A tryptophan on a β-strand, next to a helical surface of leucines, isoleucine and polar amides, is the landmark of this site on an acetyltransferase from Leptothrix ochracea.

Target sequence: MPGCYAEMNGGLLLLAQWRGAIAGCGAFRQQVDVDYPNACEMKRLYVRPAFRRLGLGRILVQALMNQAYQAGYSTMLLDTLDDMETARELYASLGFIEVPPYHYSPVPGAHYLMVDLQGPLSAY

The binder is a nanobody, numbered sequentially along its chain, and starts as: QVQLQESGGGLVQAGGSLRLSCAASGSIKDIIGNGWYRQAPGKEREQVAGIFDGDFTLYADSVKGRFTISRDNDTVYLQMNSLKPEDTAVYYCAAGKGLGGINIRDYQYWGQGTQVTVSS

Predicted structure:
């Protein structure tokens, strides 16, 4: 599965299954040299096409956010070339906001997102 | 409101197996997310496995193929096979409420932990 086998320094790689079948993965790693304190960056989020309508993307992102919070990070960053508003709506629903690029040489068309892991969360 | 109690830890040889149990009591009807975490001395607590609504499971890459999380009513299990010395840690079960896993990153309920020690 593309992206699921990348080694992640200073972070975590999670593998997702749906009823025992491998369905996707996601990871984060420490991010330095950015204007955000104690930051990590979410990477390698991927849900296999056969499993994309089951809500697994949200669960994966929430698990990565939780693990980053438990590891002591204050900020989670991500960038995406996603042309689909559905993916951006997912991130917004989890508290990510769009921010200026935090990479020195940004990729044209990319969206850069940030969430405060220590901030208020939606009520249950 | 919810109390979690782990059991099944202990000392085991490398290559061996253990089954951890996490019994939940109290107001458990709204719990939809359960997880196992571990913490080795001097290291950060890390997620080992999670199970959500009985169908969706997550595993850390370091335990894939060796560990299996499951839930039966008010008890969550972690079957640990092919254990390695690197798996030595205190294992914590966790549980969370919330529709769609909104506060899954802040599991509201945690057990006190059970020690797993894997000897070489």
């Amino acid at each position: 599965m593309p992206g699921c086998y990348a080694e992640m320094n200073g972070g975590l790689l999670l593998l997702a299954q749906w009823r025992g079948a491998i369905a996707g993965c996601g990871a984060f790693r420490q991010q330095v040299d950015v204007d955000y304190p104690n930051a990590c960056e979410m990477k390698r989020l991927y849900v296999r096409p056969a499993f994309r309508r089951l809500g697994l993307g949200r669960i994966l992102v929430q698990a990565l956010m939780n693990q980053a919070y438990q590891a002591g990070y204050s900020t989670m960053l991500l960038d995406t070339l996603d042309d689909m508003e559905t993916a951006r709506e997912l991130y917004a629903s989890l508290g990510f906001i769009e921010v200026p690029p935090y990479h020195y040489s940004p990729v044209p068309g990319a969206h850069y997102l940030m969430v405060d892991l220590q901030g208020p969360l939606s009520a249950y | 409101q919810v109390q979690l109690q782990e059991s099944g830890g202990g000392l085991v040889q490398a290559g061996g197996s253990l089954r951890l149990s996490c019994a939940a009591s109290g107001s458990i009807k709204d719990i939809i997310g359960n997880g196992w975490y571990r913490q080795a001395p001097g290291k950060e607590r890390e997620q080992v496995a999670g199970i959500f609504d009985g169908d969706f499971t997550l595993y850390a890459d370091s335990v894939k193929g060796r560990f299996t999380i499951s839930r039966d009513n008010d008890t969550v299990y972690l079957q640990m096979n092919s254990l390695k010395p690197e798996d030595t840690a205190v294992y914590y079960c966790a549980a969370g409420k919330g529709l769609g896993g909104i506060n899954i990153r802040d599991y509201q309920y945690w057990g006190q932990g059970t020690q797993v020690t894997v000897s070489s």

All structures and changes in binding here come from computation, with nothing measured at the bench.

At the start, binder Thr57, Tyr59 and Asp61 pair their backbones with target Gln17, Leu15 and Leu13. Binder Phe56, in CDR2, lies against the landmark Trp18, while CDR3 and several framework residues meet the helix that carries target Gln62 and Asn66. Each variant is made from the best design so far, the working design, and compared with it.

R105L, in CDR3, is predicted to impair binding. The arginine rests against target Leu121, which might seem a good partner for leucine, yet the variant cannot be placed reliably on the target. The arginine's reach or charge may matter.

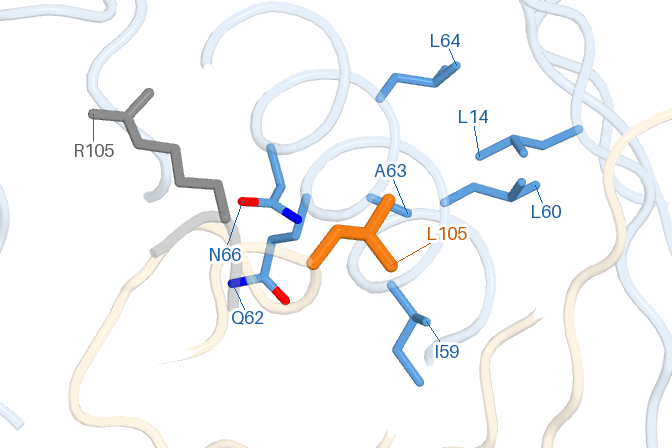
R105L overlaid on the earlier pose near target Ile59, Gln62 and Asn66, with the old side chain gray, the new one orange and target residues blue. Only one of the repeated predictions is pictured each time, with dashes for its possible hydrogen bonds; the description keeps to bonds found in a majority of the models.

L58F, in CDR2, is expected to reduce affinity. Leucine fits against target Ala16 and Leu60, where strand meets helix. With phenylalanine no dependable complex emerges, perhaps because the ring is too bulky for that space.

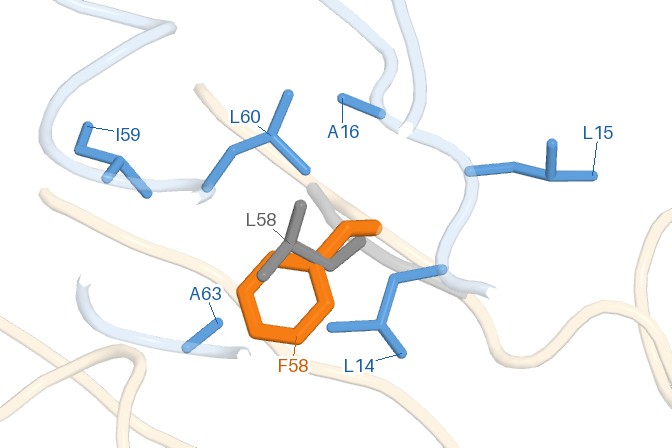
L58F overlaid beside target Ala16 and Leu60.

T57D/Y107F is predicted to be damaging. Binder Thr57 belongs to the strand pairing, and Tyr107 in CDR3 lies against target Asn66. Aspartate generally suits strands poorly, and phenylalanine lacks a hydroxyl for polar neighbours, but the variant's placement is uncertain and either substitution could be responsible.

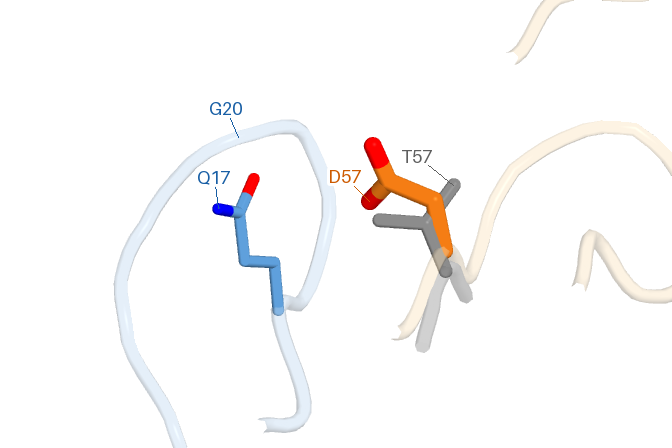
T57D overlaid near target Gln17 and Gly20.

F52Y, in CDR2, is expected to enhance affinity greatly, and it enters the working design. Both rings lean on target Ile59, and elsewhere binder Asn103 loses its contact with target Tyr124. The added hydroxyl may suit a partly exposed position, but the contacts do not explain so large a gain.

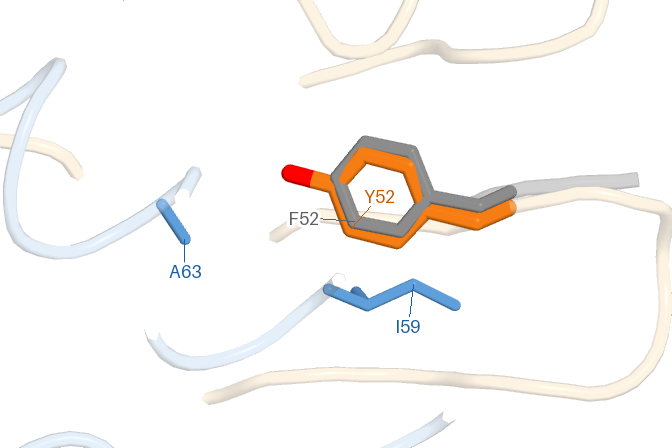
F52Y with target Ile59 and Ala63.

D55W/I102S is predicted to be very harmful. Binder Asp55 touches target Trp18 and forms both a salt bridge and a backbone hydrogen bond with Arg19, while binder Ile102 lies against target Gln62 and bonds to it through the backbone. No convincing pose remains. Crowding at 55 and lost nonpolar surface at 102 are both plausible causes.

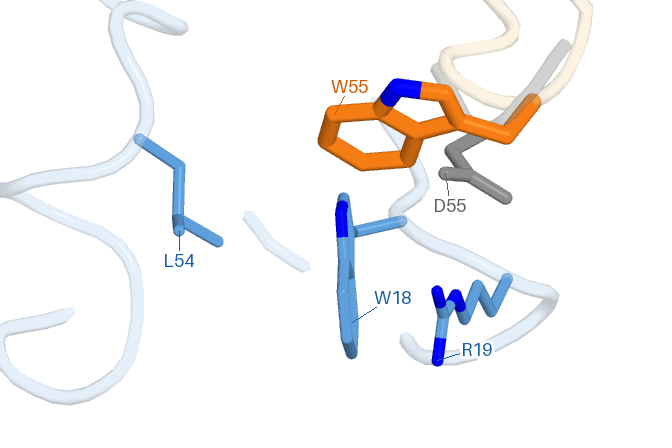
D55W overlaid near target Trp18, Arg19 and Leu54.

L58V/N103L/D106L is predicted to impair binding severely, leaving no trustworthy arrangement. In CDR3, Asn103 only grazes target Leu121 and Ser122, as Asp106 does target Asn66. Valine at 58 may be too short to reach target Ala16 and Leu60, though the two new leucines could also disturb the loop.

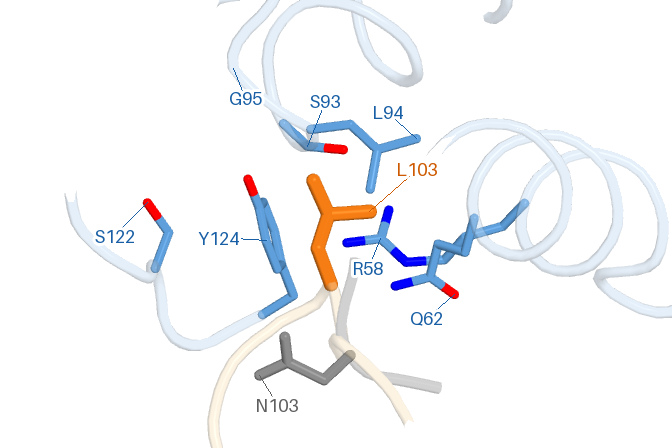
N103L overlaid near target Gln62, Leu94 and Ser122.

D55G/I104F is predicted to be advantageous, and both substitutions are carried forward. Binder Ile104 contacts target Met65, whereas phenylalanine spreads across Met65, Tyr69, Leu117 and Leu121, its backbone bonding to Asn66. Binder Leu58 also picks up target Ile59. Glycine gives up both bonds to target Arg19, so these are dispensable in this combination. Better filling of the nonpolar patch is a likely reason for the gain, although neither substitution is tested alone.

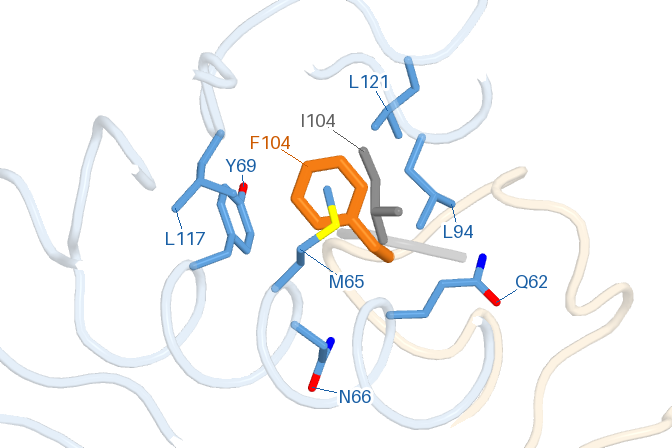
I104F among target Met65, Tyr69, Leu117 and Leu121.

F56G/L58I/F104I is expected to reduce affinity sharply. Glycine removes a ring that contacts target Trp18, Ala23, Phe51, Leu54, Leu56 and Ile59. The isoleucines alter the shape at 58 and undo the aromatic contact at 104. With three nonpolar contacts changed and no reliable pose, the blame cannot be divided.

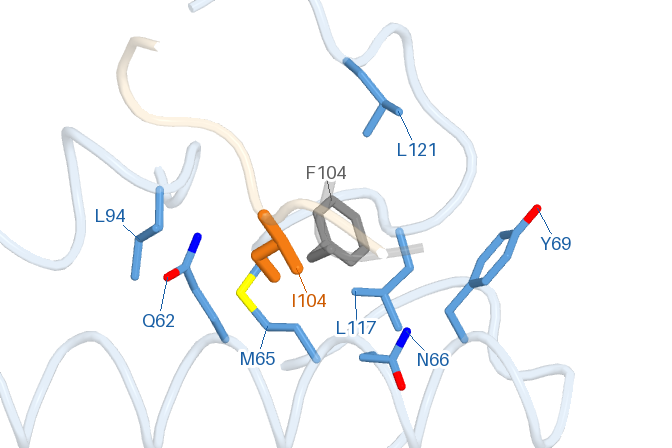
F104I overlaid among target Met65, Tyr69 and Leu117.

F56W/F104W is predicted to be harmful. Binder Trp56 keeps the same six neighbours, and Trp104 trades target Leu121 for Gln62 while retaining the backbone bond to Asn66. Such similar contacts explain little, but one or both larger rings may fit less comfortably.

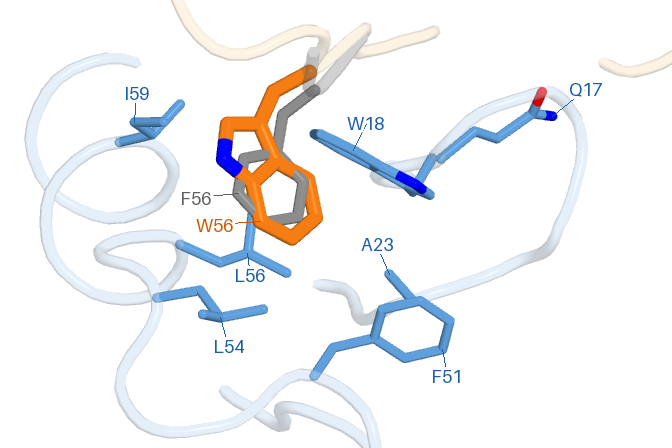
F56W with target Trp18, Phe51, Leu54 and Leu56.

G100Y, in CDR3, is predicted to be tolerated, with no real change, so glycine stays. The glycine only brushes target Gln62, and the tyrosine finds no lasting partner, which presumably leaves its ring with nothing to contribute.

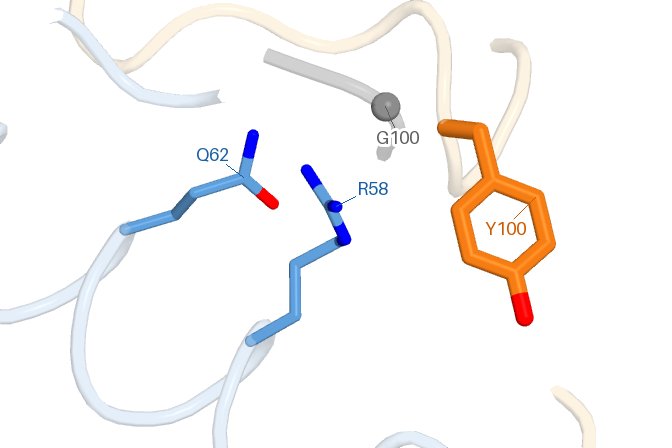
G100Y near target Arg58 and Gln62.

L99Q, also in CDR3, is predicted to be harmless but brings no gain and is not kept. The leucine's contact with target Ile59 disappears, along with a hydrogen bond from binder Arg105 to the backbone of target Gln118. Neither interaction appears to carry much weight.

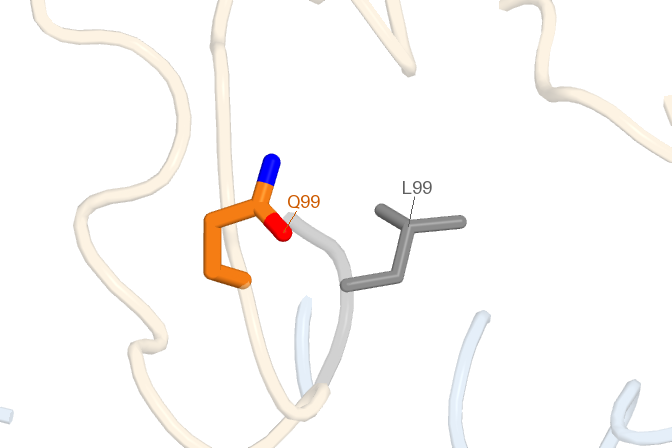
L99Q, with the old binder laid onto the new pose and no target residue near enough to draw.

D106G is predicted to improve binding and joins the working design. The aspartate hydrogen-bonds to target Gln70, whereas glycine merely skims Asn66. However, binder framework residues Tyr37 and Glu44 now settle against target Asn66 and Gln70, respectively. Removing the charged side chain may let this face sit better on the helix.

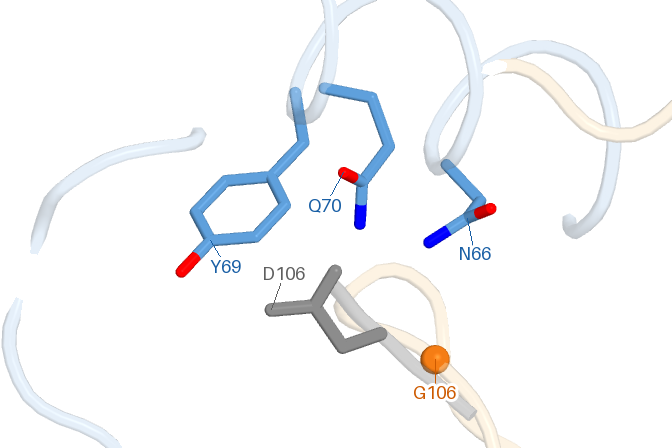
D106G beside target Asn66, Tyr69 and Gln70.

G33V/I102N/G106V is predicted to be helpful, and all three substitutions are kept. Position 33, in CDR1, has no persistent target contact before or after. Binder Ile102 by now hardly reaches target Gln62, while asparagine meets Leu94 and hydrogen-bonds to the backbone of Ser122. Binder Val106 lies against target Gln62 and Asn66.

Other contacts shift too. The backbones of binder Arg45, Gly101 and Asn103 gain bonds to target Gln67, Arg58 and Gln62, respectively, while the recent Tyr37 and Glu44 packing and a bond from binder Gly54 to target Trp18 are lost. This suggests a reseated CDR3, with no single substitution clearly responsible.

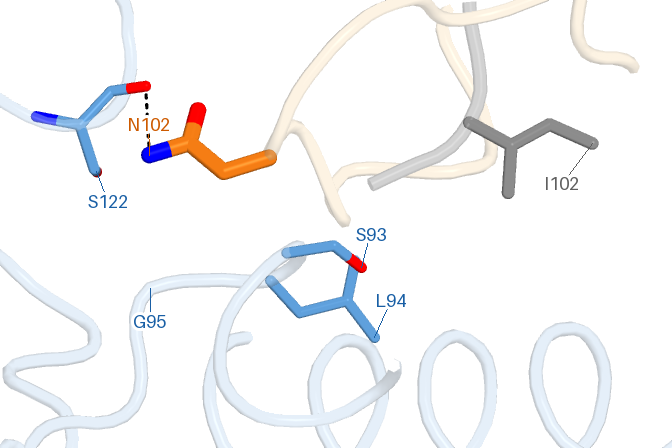
I102N near target Leu94 and Ser122, with the old binder laid onto the new pose.

F56P is predicted to be highly damaging. The phenylalanine now covers target Trp18, Leu54 and Leu56, and with proline the binder finds no well-defined position. Proline removes the aromatic surface and may also distort the adjoining strand pairing.

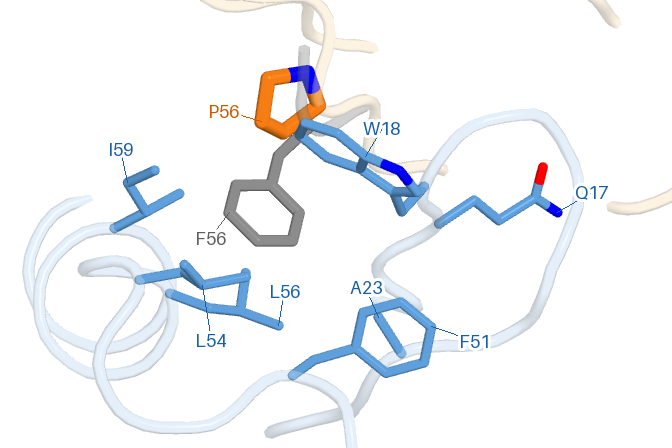
F56P overlaid among target Trp18, Leu54 and Leu56.

G55P/F104W/R105Y is expected to reduce affinity greatly. Binder Gly55 lightly touches target Gln17 and Trp18, Phe104 covers target Met65, Asn66, Tyr69 and Leu117, and Arg105 leans on that same tyrosine. The new pose is too uncertain to interpret. Proline may strain the CDR2 turn, and earlier variants that placed tryptophan at 104 or replaced Arg105 also fare poorly.

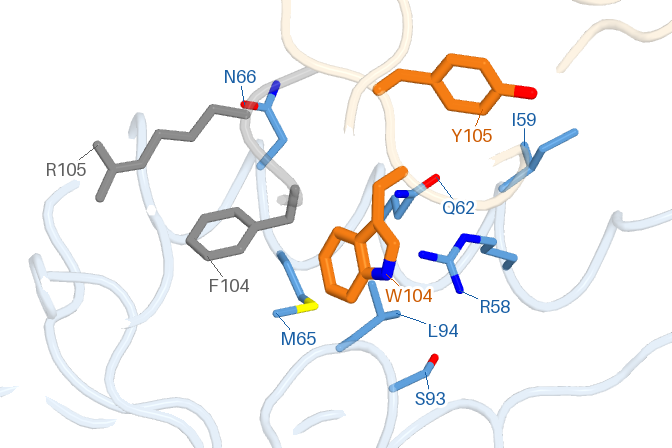
F104W/R105Y overlaid near target Gln62, Met65 and Asn66.

The best design overall carries G33V/F52Y/D55G/I102N/I104F/D106V. It is predicted to bind far better than the start, with a confidently modelled interface.

Its sequence is: QVQLQESGGGLVQAGGSLRLSCAASGSIKDIIVNGWYRQAPGKEREQVAGIYDGGFTLYADSVKGRFTISRDNDTVYLQMNSLKPEDTAVYYCAAGKGLGGNNFRVYQYWGQGTQVTVSS

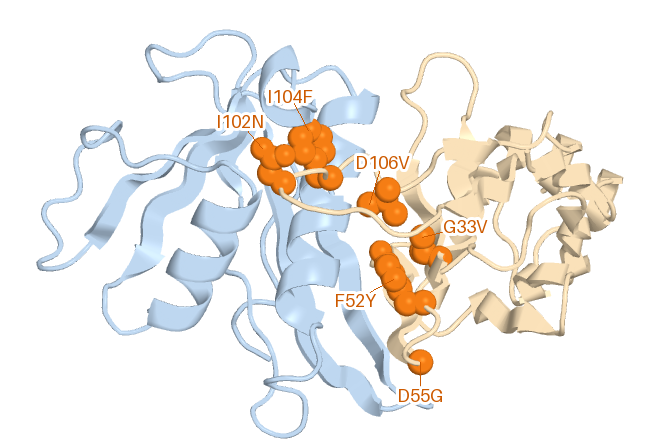
The whole final complex, with the target pale blue, the binder pale orange and side chains that differ from the start as orange spheres.

For this target, the predictions favor a binder that pairs its backbone at 57, 59 and 61 with the target strand and covers two nonpolar patches with phenylalanines: Phe56 beside target Trp18, and Phe104 beside target Met65 and Tyr69. They favor tyrosine at 52 and leucine at 58, both against target Ile59, and keeping arginine at 105. A small uncharged residue suits 106, and Gly55 and Asn102 do well in the combinations tried, while 99 and 100 appear permissive. They argue against phenylalanine at 58, proline at 56 and leucine at 105. Less certainly, since the evidence comes from combined substitutions, they also disfavor β-branched residues at 58 and either shrinking the two phenylalanines or enlarging them to tryptophan.